# Side-chain changes in a minibinder for a lysozyme inhibitor domain

The target is a C-type lysozyme inhibitor domain-containing protein from Rhodospirillales, and its sequence here may cover just one domain. The site lies mainly on its strands, where an 88-residue minibinder places its third and fourth helices and the loop between them.

Target sequence: MKILFFTFSFLFFISTVKAGSVDGRAILCKSSKQIDQDNPWRGYFFEKGQVFSLHIHGYDTIKLKLGNYSYGGGTKYIVWGRYRQTLDRKTLKLNDATCSLSSKDKIKTFLNQIITRAKIENKL

Starting binder: SEEEDEEEAEKILQAMKAFIKKNPDVAQFADRFERVMSSGLSKRSKKRLLNKAFKALAAFYSDDDGPAMSSEDEEEFVSLMSRMRRFQ

Modelled complex:
């Protein structure tokens, strides 16, 4: 009887993970900026309170650590960087870019498919 | 053309210097870029070495436990990366 009460308390400690946390989540964004025309895709993923981006450079995928994110407008926005890159959690609009919900692994797979296609199509 | 490649390489050097002004922890990469640009190496060798130096810079920020970009200015880095694609 006392053992069941003790194990119940232990399970409460395990289940204190905050709902709505963005850690472990990812988005895939398409840039419309002229400088990004060759490779318009940017991935972002959130881990351990940090933002990371994923890019294509030549035939490689590049990961960059962008630093801590914070919440804005209560929990409506995820914000990072000196110029306050602002992601709307409902619309998945990052500033002027529209993004789609994804995962880190799905984004890596998508970017690698683009790289593979480019290797096949670039005969020089 | 050779003149266009040299002009683009100079733009890359200026973009690197601008990025490093905001990110002093990576000043060694500006020196590396400048040494490659001032070398007597062939244009093919310069392109290869510039791309290698850029990848080393990107790797500096790729470690999950390492430093983040001090400026948090992703757009300046992406601008440099876009120019480096011409040198692939």
């Amino acid at each position: 009887m006392k053992i069941l009460f003790f194990t119940f308390s232990f399970l409460f400690f395990i289940s204190t993970v905050k709902a709505g946390s963005v850690d472990g989540r990812a988005i895939l964004c398409k840039s419309s900026k002229q400088i990004d025309q060759d490779n318009p895709w940017r991935g972002y993923f959130f881990e351990k309170g940090q933002v990371f981006s994923l890019h294509i450079h030549g035939y490689d995928t590049i990961k960059l650590k962008l630093g801590n994110y914070s919440y804005g407008g209560g929990t409506k926005y995820i914000v990072w960087g000196r110029y306050r890159q602002t992601l709307d959690r409902k619309t998945l609009k990052l500033n002027d870019a529209t993004c789609s919900l994804s995962s880190k692994d799905k984004i890596k797979t998508f970017l690698n498919q683009i790289i593979t296609r480019a290797k096949i199509e670039n005969k020089l | 053309s050779e003149e266009e490649d040299e002009e683009e390489a100079e733009k890359i050097l200026q973009a690197m210097k601008a990025f490093i002004k905001k990110n002093p922890d990576v000043a060694q990469f500006a020196d590396r870029f400048e040494r490659v640009m001032s070398s007597g190496l062939s244009k093919r060798s310069k392109k290869r070495l510039l791309n290698k130096a850029f990848k080393a810079l990107a790797a500096f920020y790729s470690d999950d436990d390492g430093p983040a970009m001090s400026s948090e200015d992703e757009e300046e880095f992406v601008s440099l990366m876009s120019r480096m694609r011409r040198f692939q």

All complexes here are computer models, and the outcomes drawn from them are predictions, not measurements. Each variant is compared with the working design, the best one up to that point.

## Glu75 to Lys

What follows from changing Glu75 to Lys in the binder's fourth helix? The change is predicted to be strongly deleterious. Glu75 forms salt bridges with target Lys33 and Arg42, whereas the variant cannot be placed reliably. Lysine probably turns attraction into repulsion.

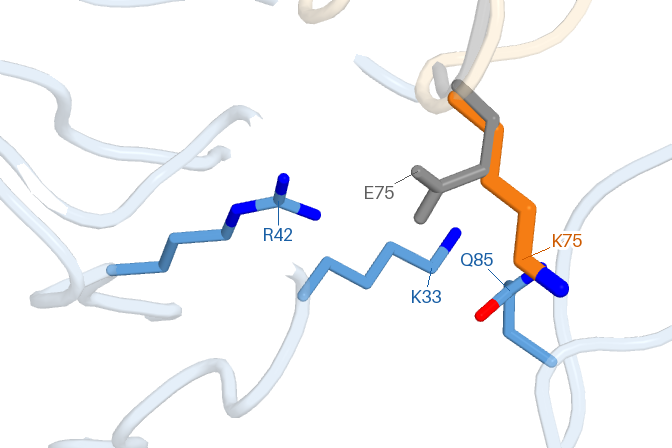
Glu75 to Lys near target Lys33, Arg42 and Gln85, with the old side chain gray, the new one orange and target residues blue. Each close-up shows one of several predicted models, with close polar atoms joined by dashes; the text goes by what most predictions agree on, which may be fewer bonds.

## Phe77 to Trp and Gln88 to Glu

How does the binder fare with Phe77 to Trp in helix 4 and Gln88 to Glu at its tail? It scores far below the working design. Phe77 rests against target Leu64, and Gln88 only grazes target His57. The variant's binding mode is uncertain. Tryptophan may be too bulky, but neither change is tested alone.

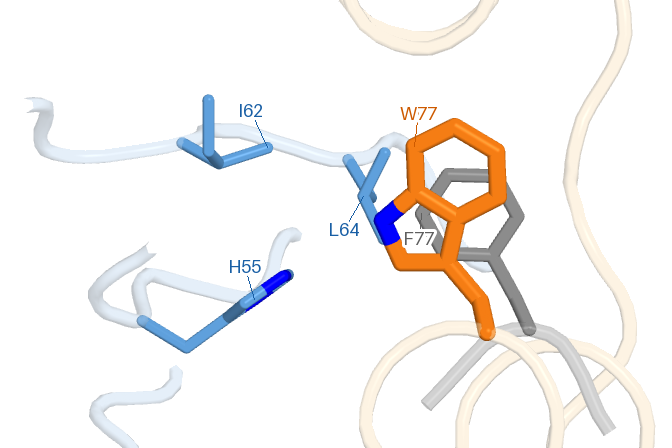
Phe77 to Trp beside target His55, Ile62 and Leu64.

## Ala68 to Val

What does Ala68 to Val do in the connecting loop? It is predicted to be harmful. Alanine lies against target Lys65, and with valine no convincing complex emerges. A branched side chain may fit this spot poorly.

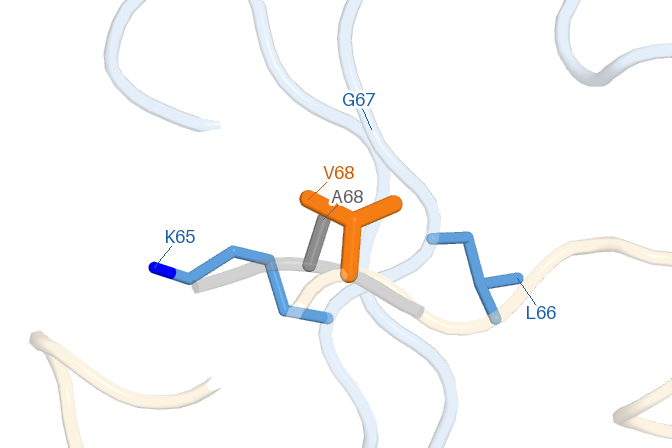
Ala68 to Val beside target Lys65, Leu66 and Gly67.

## Glu74 to His

What is the effect of Glu74 to His in helix 4? It is predicted to be highly beneficial, and this variant becomes the working design.

Glutamate pairs with target Arg42, hydrogen-bonds to Tyr44 and touches Leu66. Histidine keeps the Leu66 contact but hydrogen-bonds to target Ser53 and His55 instead. Its ring can both donate and accept hydrogen bonds, which may suit these neighbors. Binder Ser71 also gains contacts with target Arg84 and Gln85, and binder Ala68 reaches Leu66, while binder Arg85 leaves target Asn39.

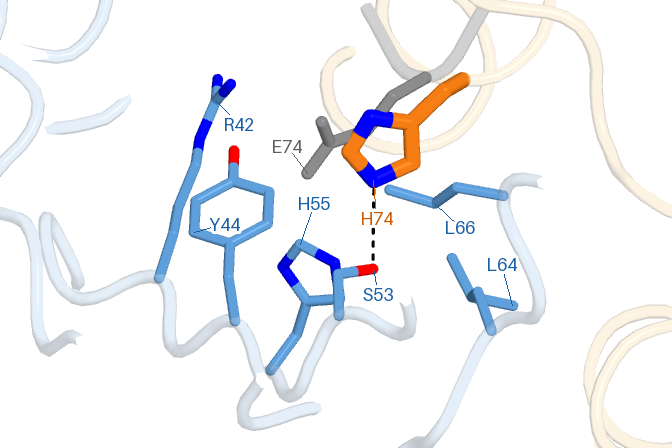
Glu74 to His among target Arg42, Tyr44, Ser53, His55, Leu64 and Leu66.

## Asp64 to Glu and Val78 to Thr

What happens when the loop takes Asp64 to Glu and helix 4 takes Val78 to Thr? The pair is predicted to be neutral and is not kept. The longer acid trades a salt bridge with target Lys63 for one with Lys48, remaining near the like-charged Glu47. Threonine hydrogen-bonds to target Arg42, which valine only brushes. Small opposing effects could be hidden here.

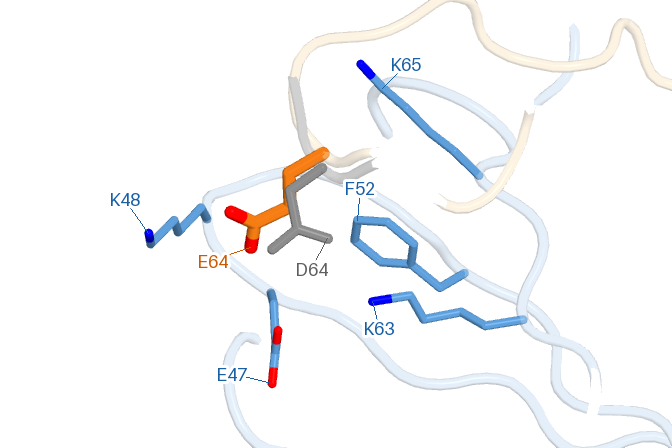
Asp64 to Glu near target Glu47, Lys48, Phe52, Lys63 and Lys65.

## Glu75 to Trp

How does Glu75 to Trp compare? This variant scores far below the working design. Tryptophan cannot replace the salt bridges to target Lys33 and Arg42, and the modeled complex becomes unreliable. With both a positive and an aromatic replacement faring badly, the negative charge itself appears to matter.

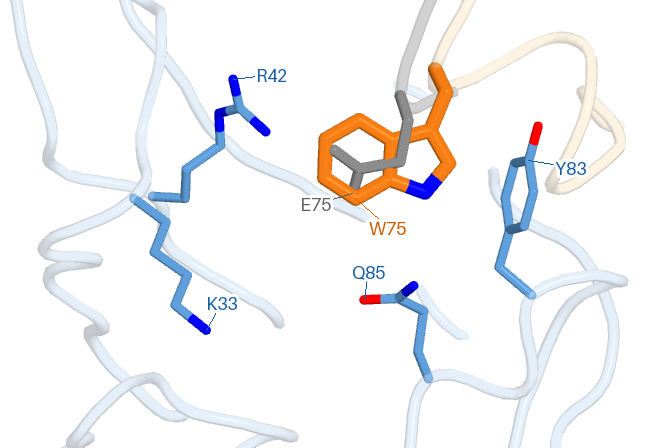
Glu75 to Trp near target Lys33, Arg42, Tyr83 and Gln85.

## Glu72 to Lys and Met84 to Phe

What comes of combining Glu72 to Lys and Met84 to Phe in helix 4? Together they are predicted to be helpful, and both join His74 in the working design.

Lys72 gives up glutamate's salt bridge to target Arg84 and finds no lasting partner. Phe84, like methionine, lies against target His57, perhaps offering the ring a better surface. Binder Met81, Arg85 and Arg86 gain contacts with target Ile62, Asn39 and Ile35, respectively. The credit cannot be assigned to either change alone.

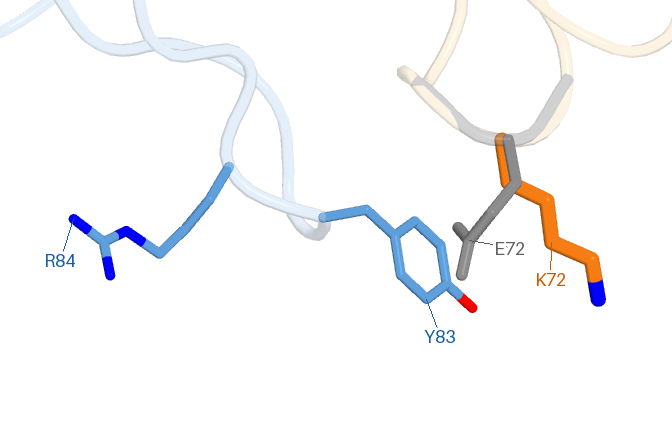
Glu72 to Lys beside target Tyr83 and Arg84.

## Gly66 to Ser and Val78 to Leu

Where does Gly66 to Ser in the loop, with Val78 to Leu, leave the design? The combination is predicted to be deleterious. Leucine packs against target Arg42 and His55, which valine hardly reaches, and serine keeps the backbone hydrogen bond to target Lys65. However, binder Asp64 leaves target Phe52 and Lys63 for Lys48, and binder Ala68 loses Lys65.

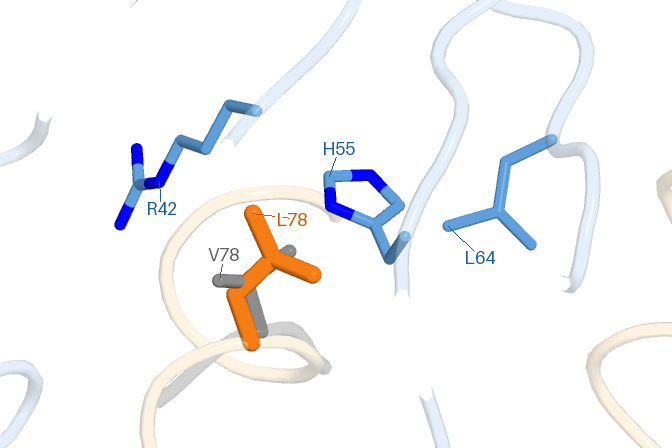
Val78 to Leu beside target Arg42, His55 and Leu64.

## Gly66 to Ser

What about Gly66 to Ser alone? It is predicted to be very harmful. The backbone bond to target Lys65 survives, but binder Asp64 and Ala68 lose the same contacts as before. Glycine may permit a loop shape that serine disfavors. The milder result of the preceding pair suggests that Leu78 partly compensates.

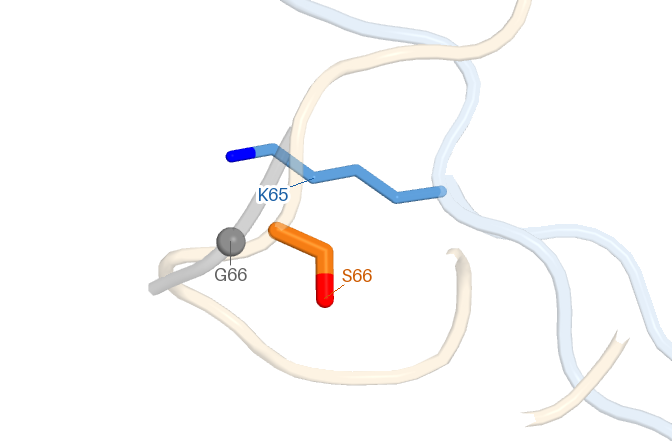
Gly66 to Ser beside target Lys65.

## Asn51 to Asp

How does Asn51 to Asp in helix 3 turn out? It scores below the working design. The change adds a negative charge without altering size much, and both residues hydrogen-bond to target His57. The contacts do not explain the drop.

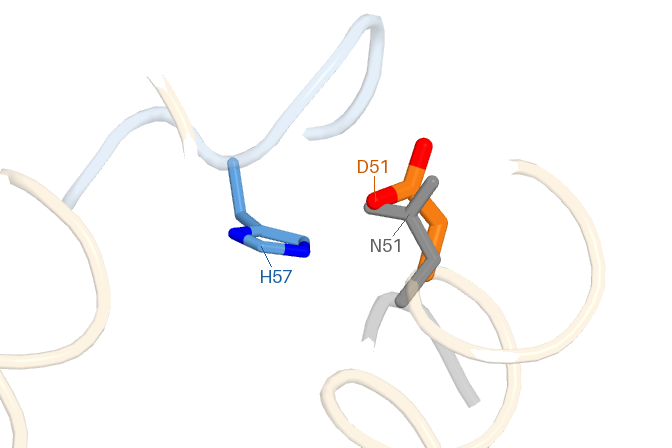
Asn51 to Asp beside target His57.

## Ser71 to Gly

What does Ser71 to Gly do near the start of helix 4? The prediction is strongly deleterious. Serine touches target Gly81 and hydrogen-bonds to Gln85, while glycine only skims target Gly81, Arg82 and Tyr83. Losing the hydroxyl probably removes an anchor, and glycine may also loosen the helix.

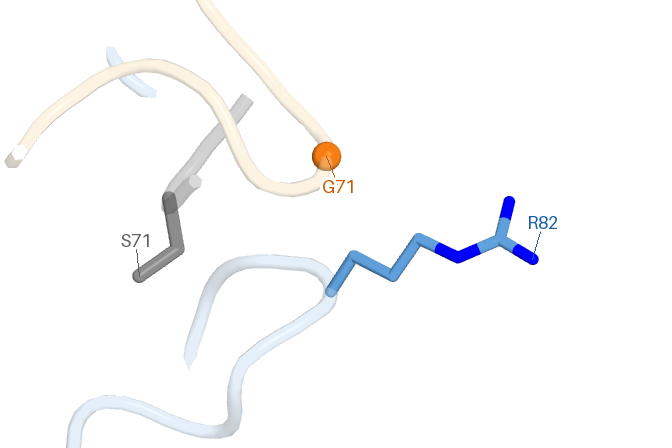
Ser71 to Gly near target Arg82, with the old binder laid onto the new pose.

## Ser71 to Gly and Ser82 to Ala

What if Ser71 to Gly comes with Ser82 to Ala, farther along helix 4? The variant scores far below the working design. The bond to target Gln85 is again missing. Ala82 still touches target Ile35 but lacks serine's hydrogen bond to Asp36. Since Gly71 alone gives a large drop, alanine's share is unclear.

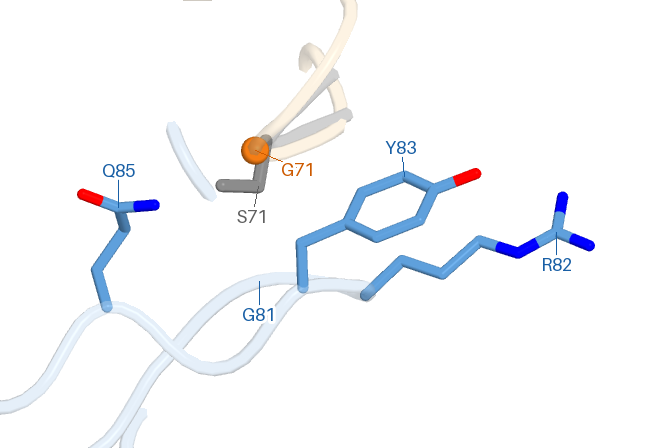
Ser71 to Gly near target Gly81, Arg82, Tyr83 and Gln85.

## Phe60 to Glu

What results from Phe60 to Glu in helix 3? It is predicted to be very harmful. Phe60 has no consistent target contact, yet the variant finds no dependable binding position. The ring may support the binder's own fold, a role poorly suited to a charged side chain.

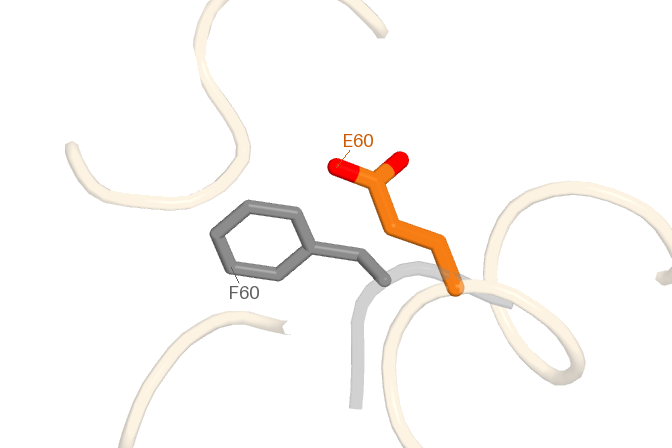
Phe60 to Glu, with the variant laid onto the earlier design's pose and no target residue close enough to draw.

## Arg86 to Phe

How does the design respond to Arg86 to Phe near the end of helix 4? The change is predicted to be deleterious. Arginine lies against target Ile35, but phenylalanine makes no stable contact. Binder Arg85 also loses target Asn39 and its hydrogen bond to the Ile56 backbone, suggesting that this end of the helix sits less well.

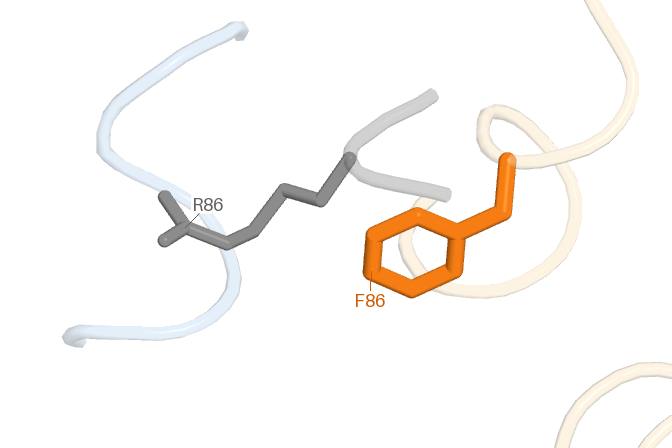
Arg86 to Phe, with the old binder laid onto the new pose and no target residue close enough to draw.

## His74 to Glu

What happens on changing His74 to Glu, the original residue? The variant scores far below the working design. Glutamate still touches target Leu66, but the hydrogen bonds to Ser53 and His55 vanish, and its earlier salt bridge to Arg42 does not return. This supports the inference that histidine's bonds matter.

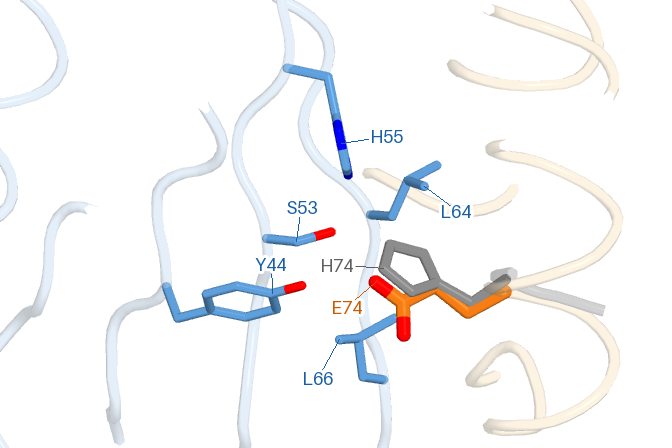
His74 to Glu among target Tyr44, Ser53, His55, Leu64 and Leu66.

## Gln28 to Glu and Asn51 to Asp

What is the result of Gln28 to Glu in helix 2 together with Asn51 to Asp? The pair is predicted to be harmless, with no clear gain, and is not kept. Neither residue at position 28 steadily touches the target, and Asp51 retains the bond to target His57. Glu28 may offset the cost of Asp51 alone, though the contacts do not show how.

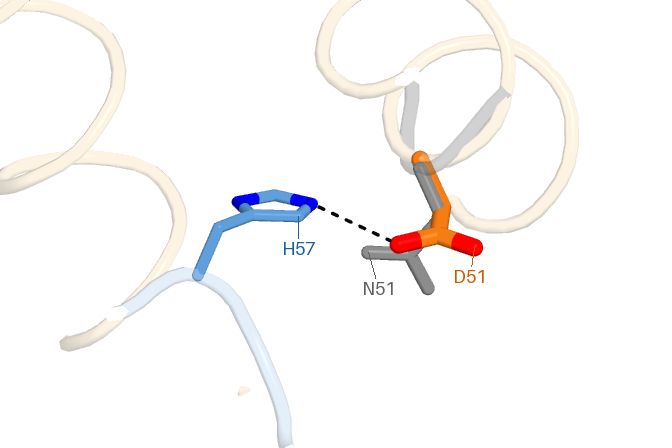
Asn51 to Asp beside target His57, in the variant that also carries Glu28.

## What this target wants from a binder

The best design carries Glu72 to Lys, Glu74 to His and Met84 to Phe. It scores far above the starting binder, with a confidently modeled interface.

Final binder: SEEEDEEEAEKILQAMKAFIKKNPDVAQFADRFERVMSSGLSKRSKKRLLNKAFKALAAFYSDDDGPAMSSKDHEEFVSLMSRFRRFQ

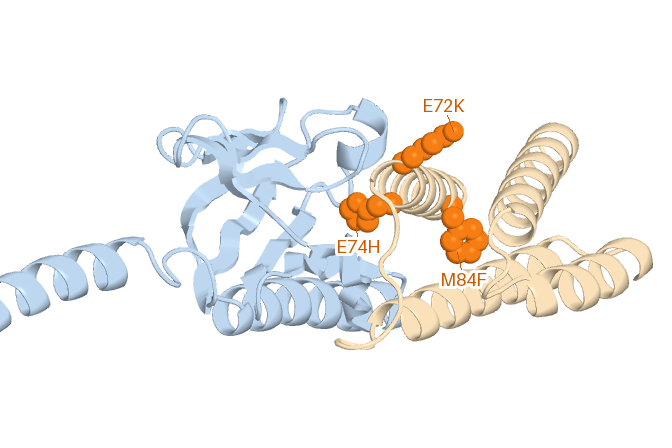
The final complex, with the target pale blue, the binder pale orange and side chains that differ from the start as orange spheres.

In helix 4, the predictions favor histidine at 74 to bond with target Ser53 and His55, a small hydroxyl side chain at 71 for target Gln85, and an acid at 75, facing target Lys33 and Arg42. They prefer arginine to phenylalanine at 86, beside target Ile35. Lys72 and Phe84 are supported only as a pair.

Binder Phe54, Phe77, Met81 and Phe84 supply hydrophobic packing around target His55, His57, Ile62 and Leu64, while binder Tyr61 and Met69 form backbone bonds with target Lys65. The models favor keeping the nearby loop residues small, with glycine at 66 and alanine at 68, and lean toward a neutral amide at 51.

The predictions argue against removing the charge at 75, the hydroxyl at 71 or the ring at 74. They also disfavor replacing binder Phe60 with an acid, even though it makes no steady contact with the target.